The target is a DUF1652 domain-containing protein from Pseudomonas.

Target sequence: MAISPLELRHIVECGFLPMQCRCSIDERGFLSIDLVDPASGRNLVAGGISVAELSTSRAIANFIAELKTKVASSSDANIRNTA

Starting binder: SVNALNFAALLSKEEKKIIRELAKEEEEGKSESEIFEKMSKNKKLMKKIEKILKKQAEKYGSPSLKKLLKSFSKGSKEGVMAVIFLLMTILELN

The predicted pose of the binder on its target:
């Protein structure tokens, strides 16, 4: 089943709430994402994700969970740096 | 990781079961048109999803959620399927 690139972008951005997410999909079908945690102001930038790999709701959910883990790891490092 | 769109708390057990069964059918290769037709016939659930989307879009001020709501309210196959995918994704995240 095919979701349009525009609608996939909206789904991904909604799946990260309350984190601020801006994503774009290029003409070759690769997704880039910019995440900002509003509480800390920290960000994560990821690119080169093939939208062909995000064709099911499970794949999209796994992708979101993986990136949330990466952001949380970055937040842990910042907590140590600020202490 | 908790998603702010709390559909799990706002949908009944039976309503969530319907959405999870559609996700299973999608993974088993059921056509987009068949999934759309099943969902479109459940007018009660469609109306409840729209109500939840309106409240969530207002609460978070999300441009993406407002765009999904607009497409869903038109009843187009693309708009309805996009929201169904969002719901499946959120329920998978728990």
């Amino acid at each position: 089943m095919a979701i349009s690139p525009l609608e996939l972008r909206h789904i991904v951005e909604c799946g990260f709430l309350p984190m601020q997410c801006r994503c774009s999909i290029d003409e070759r079908g690769f997704l880039s994402i910019d995440l900002v945690d509003p509480a800390s102001g920290r960000n994560l930038v990821a690119g080169g994700i093939s939208v062909a790999e995000l064709s099911t709701s499970r794949a999209i959910a796994n992708f979101i969970a993986e990136l949330k883990t990466k952001v949380a790891s970055s937040s842990d490092a910042n907590i140590r740096n600020t202490a | 990781s908790v998603n702010a769109l709390n559909f799990a708390a706002l949908l009944s057990k039976e309503e969530k079961k319907i959405i999870r069964e559609l996700a299973k059918e999608e993974e088993e290769g059921k056509s987009e048109s068949e999934i759309f037709e099943k969902m479109s016939k459940n007018k009660k659930l469609m109306k409840k999803i729209e109500k939840i989307l309106k409240k969530q879009a207002e609460k978070y001020g999300s441009p993406s959620l407002k765009k999904l709501l607009k497409s869903f309210s038109k009843g187009s196959k693309e708009g309805v399927m996009a929201v169904i995918f969002l719901l499946m994704t959120i329920l998978e995240l728990n």

Every structure and binding outcome described here is a computed prediction, not a measurement.

The first round is A23K+M81I. Binder A23, in helix 1, grazes the target's S57, and M81, in helix 5, rests against the target's M1. Predicted binding is essentially unchanged, so the starting design remains the baseline. I81 keeps the M1 contact, while K23 puts a positive charge near the target's R58 at no evident net cost.

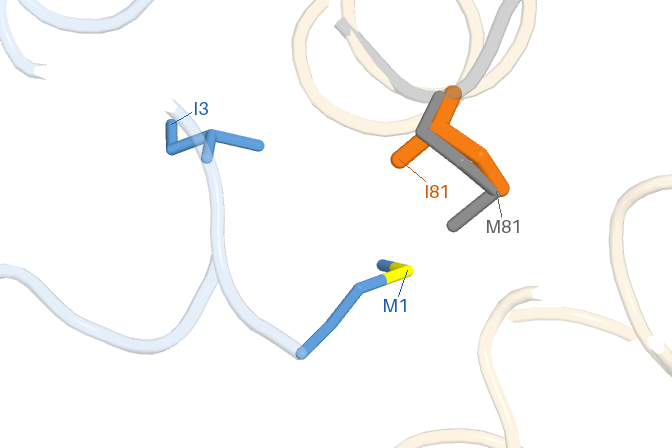
M81I beside target M1 and I3, with the old side chain gray, the new one orange and target residues blue. Only one of the repeated predictions is pictured each time, with dashes for its possible hydrogen bonds; some don't hold up in repeat predictions, and the text doesn't count them.

L68G+E92G removes two binder side chains: L68 in helix 4 lies against the target's H10, and E92 in helix 5 contacts its A61 and forms a salt bridge with its R58. The modelled interaction gets much weaker, with no reliable placement of the binder. Glycine probably costs both packing and helix stability.

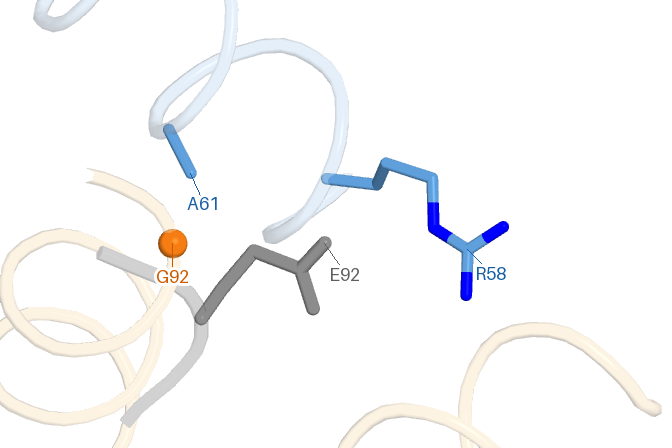
E92G with target R58 and A61.

Next comes K67R+L86K. Binder K67 leans on the target's H10, and L86 covers its I11 and C14. This variant is predicted to bind far worse and finds no convincing docked position. Burying a lysine against that nonpolar patch is the likelier culprit, though the swaps are not separated.

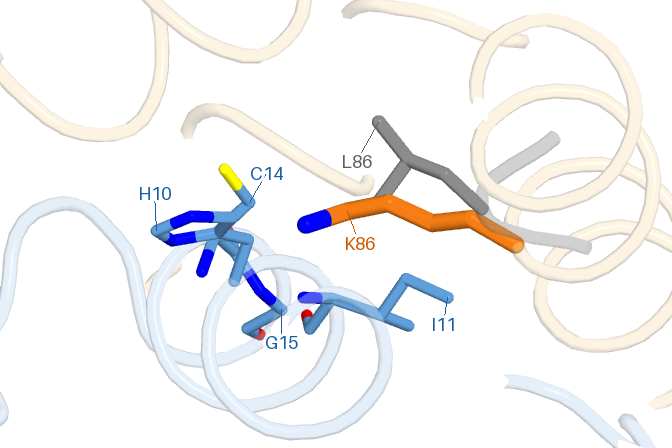
L86K, overlaid on the earlier design's pose, with target H10, I11, C14 and G15.

In E32D+S64R, binder E32 in helix 2 starts against the target's M1, and S64 in helix 4 hydrogen-bonds to its H10 and E13. Predicted binding drops sharply. D32 adds a hydrogen bond to the target's A2 backbone and R64 forms a salt bridge with E13, but the H10 bond is gone. Arginine may be too long for the serine's site.

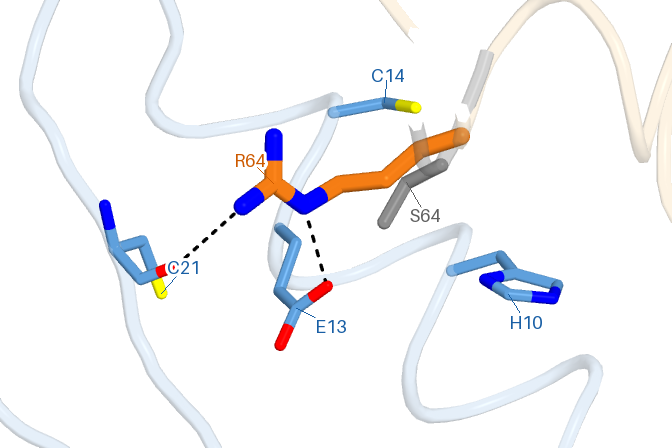
S64R with target H10, E13 and C14.

A4G+L5F+L68M involves the binder's N-terminal loop, where A4 makes a backbone hydrogen bond with the target's L17 and L5 touches its C14 and L17, along with L68 over target H10. The modelled interaction holds about level, and the baseline stays. G4 loses steady contact and F5 retains only L17, while M68 reaches both H10 and the target's I11. Either the changes offset each other or these positions are forgiving.

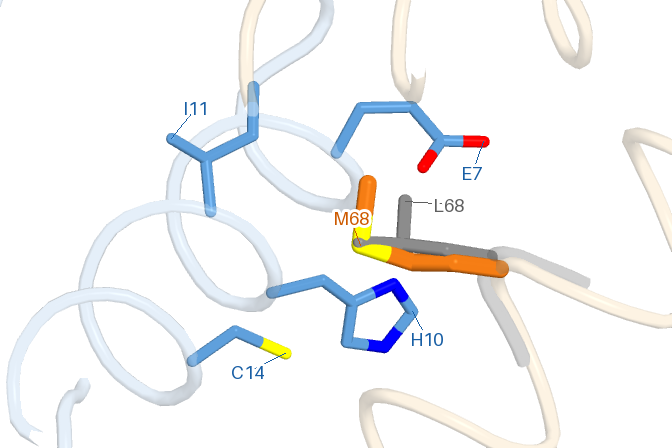
L68M with target H10, I11 and C14.

G79N+T89L+L93A falls entirely in helix 5. Binder G79 skims the target's E7, T89 sits on its I60 and A61, and L93 covers its A61, I64 and A65. The design is predicted to bind worse. N79 still only skims E7 and L89 extends to I64, but A93 has no stable contact and binder L86 leaves the target's I11. Poorer nonpolar packing along the helix may be responsible.

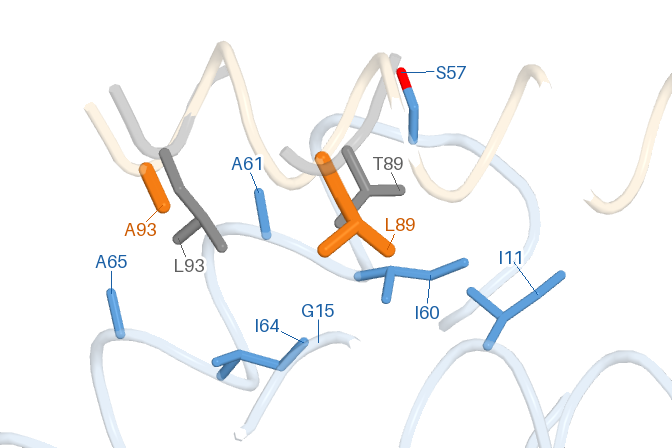
T89L and L93A with target I60, A61, I64 and A65.

N3A+L68M changes binder N3, which hydrogen-bonds to the backbone of target C14 and G15, and revisits L68 over target H10. There is no clear change in predicted binding. A3 merely brushes the target's L17 and P18, and M68 stays on H10, so the asparagine's bonds appear dispensable.

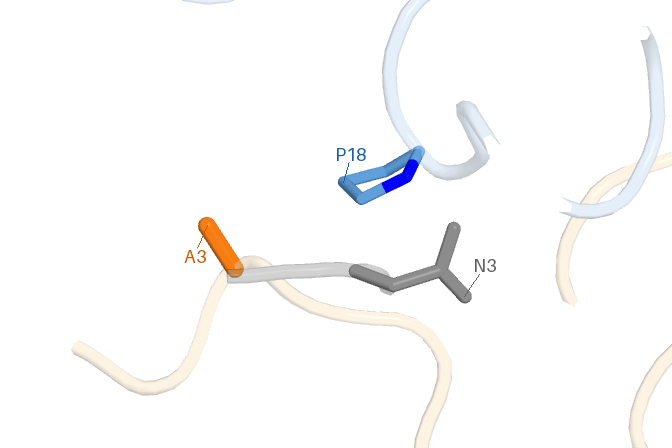
N3A near target P18, with the old binder overlaid on the new pose.

The next round, A4W+S64N+G79W, replaces three small binder residues: A4 by target L17 and P18, S64 by target H10 and E13, and G79 near target E7. The modelled interaction weakens greatly, and the binder cannot be placed with confidence. Two tryptophans could well crowd the surfaces apart.

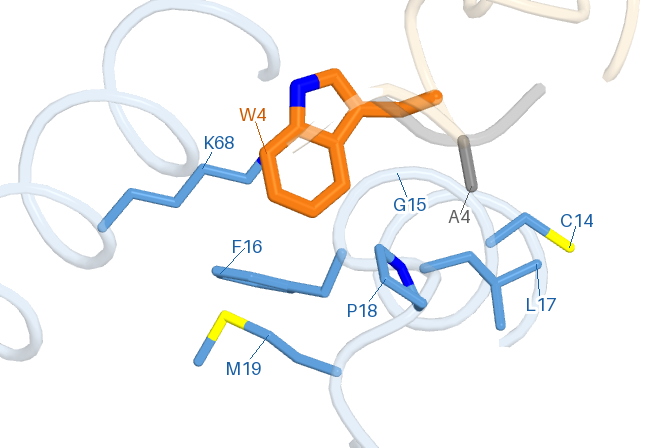
A4W, overlaid on the earlier design's pose, with target L17, P18 and their neighbors.

E32K+S64N returns to binder E32, on the target's M1, and S64, bonded to its H10 and E13. It is predicted to bind worse. K32 gains a salt bridge with target E7 and a bond to the A2 backbone, while N64 hydrogen-bonds only to E13. As with arginine, the missing H10 bond may matter more than the additions.

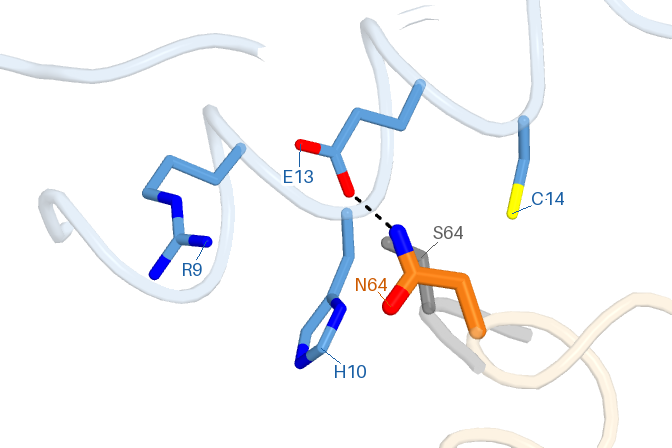
S64N with target H10, E13 and C14.

N3E+F85Q alters binder N3, bonded to the target's C14 and G15 backbone, and F85 in helix 5, which lies across its M1, I3 and T56. Predicted binding stays about where it was. E3 settles against target P18 and Q85 shifts to target I11 and S57, suggesting that an aromatic ring is not required here.

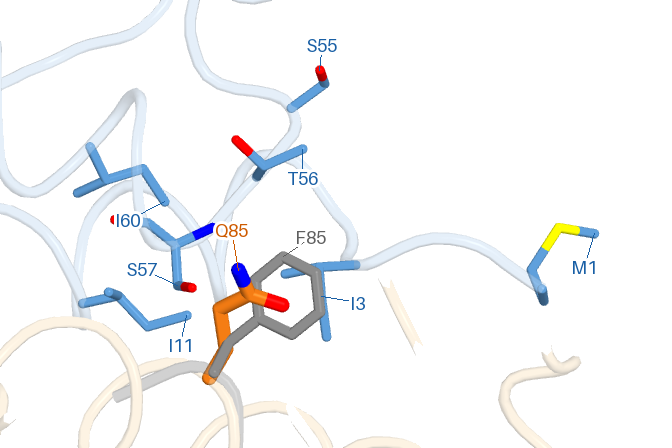
F85Q with target M1, I3, I11, T56 and S57.

In L5M+T89I, binder L5 starts on the target's C14 and L17, and T89 on its I60 and A61. The modelled interaction gets stronger, and this becomes the baseline. M5 lies against L17 and makes a backbone hydrogen bond with it, while I89 adds the target's S57. Isoleucine keeps threonine's branching without its hydroxyl, which plausibly suits the nonpolar surface, though either swap could supply the gain.

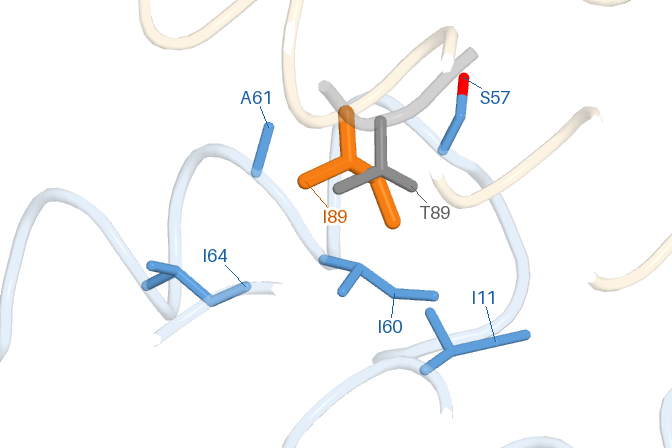
T89I with target S57, I60 and A61.

S64L+S71Y changes helix 4, where binder S64 bonds to target H10 and E13 and S71 barely reaches target E7. The result is predicted to bind much worse. L64 touches the target's E13 and C14 but cannot hydrogen-bond through its side chain, and Y71 only grazes H10. Binder Y60 and L65 also lose contacts, hinting that the added bulk disturbs the fit.

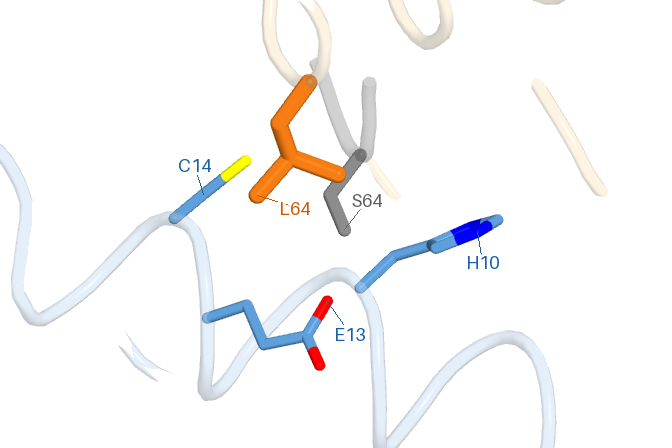
S64L with target H10, E13 and C14.

A23L+E78S+E92I combines two binder residues without steady target contact, A23 and E78, with E92, the salt-bridge partner of target R58. This design is predicted to bind better and takes over as the baseline. L23 lightly touches the target's S57 and R58, S78 hydrogen-bonds to its E7, and I92 nestles against its S57, R58 and A61. Removing a negative charge near E7 may help, and packing seems able to replace the salt bridge.

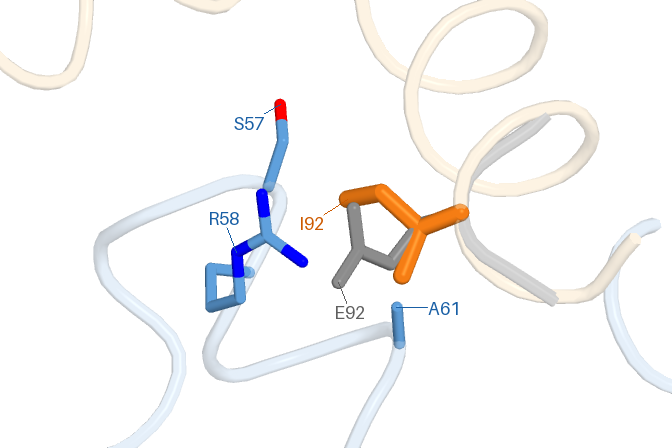
E92I with target S57, R58 and A61.

In E26L+L65M+L68N, binder E26 in helix 1 begins hydrogen-bonded to the target's S57, while L65 and L68 cover its C14 and reach its L17 and H10, respectively. The modelled interaction becomes far weaker, leaving no trustworthy arrangement. Losing the glutamate's bonds or putting a polar amide at 68 could each explain it.

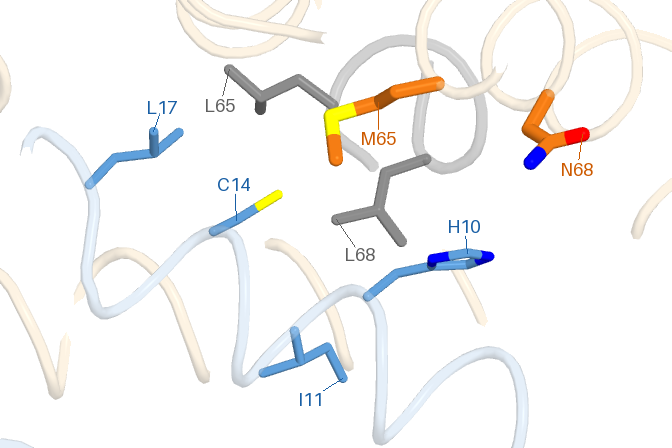
L65M and L68N, overlaid on the earlier design's pose, with target H10, I11, C14 and L17.

S64G+L68V+A82E takes in binder S64, bonded to target H10 and E13, L68 on target H10 and C14, and A82 against target E7 and I11. Predicted binding falls steeply. G64 hardly makes contact, V68 loses C14, and binder S78 loses its bond to E7. E82 bonds to H10 but brings a like charge up against E7, which is probably unfavorable.

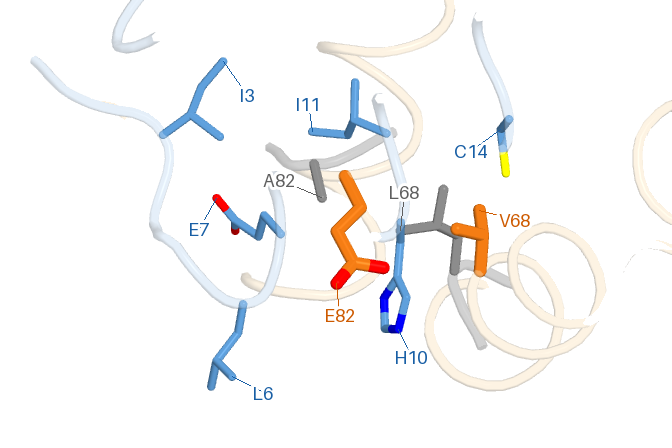
A82E and L68V with target E7, H10, I11 and C14.

A4E+S78G+L93N changes binder A4, now only skimming target L17, P18 and K68, S78, bonded to target E7, and L93, on target A61, I64 and A65. The modelled interaction is about as strong as before, so the baseline stands. E4 grazes P18, G78 gives up the E7 bond, and N93 hydrogen-bonds to the A61 backbone. The serine's bond therefore looks optional, and asparagine may partly compensate for lost packing.

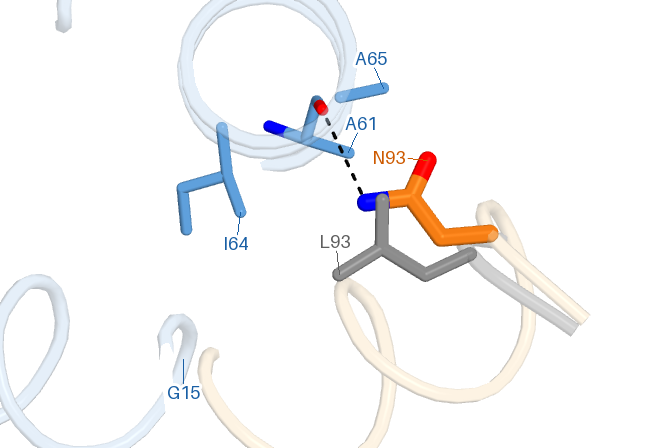
L93N with target A61, I64 and A65.

The best design carries L5M+A23L+E78S+T89I+E92I and is predicted to bind far better than the start, with a confidently modelled interface.

Final binder: SVNAMNFAALLSKEEKKIIRELLKEEEEGKSESEIFEKMSKNKKLMKKIEKILKKQAEKYGSPSLKKLLKSFSKGSKSGVMAVIFLLMIILILN

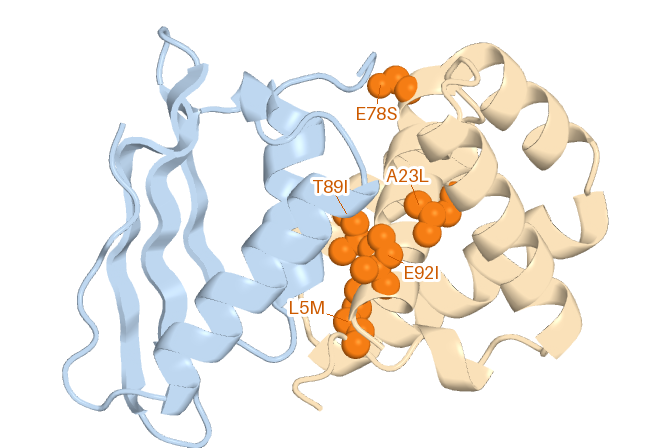
The final complex, with the target pale blue, the binder pale orange and side chains that differ from the start as orange spheres.

The predictions favor a binder that covers two neighboring target helices with nonpolar side chains: leucines at binder 65, 68 and 86 around target C14, and isoleucines at 89 and 92 over target S57 to A61. Methionine is tolerated at 68 and appears at 5 against target L17. For polar contacts, they favor retaining S64 at target H10 and E13, and E26 at target S57. Beside target E7, small uncharged residues at binder 78 and 82 look best. Binder positions 3, 81 and 85 allow some variation, as does 93 with asparagine.

The changes to avoid are charge at 82 or 86, shorter side chains at 68, tryptophans at 4 and 79, and replacing S64, which weakens predicted binding in every combination tried. Extra salt bridges do not rescue those S64 variants. Because the swaps always come in groups, these position-by-position preferences remain inferences.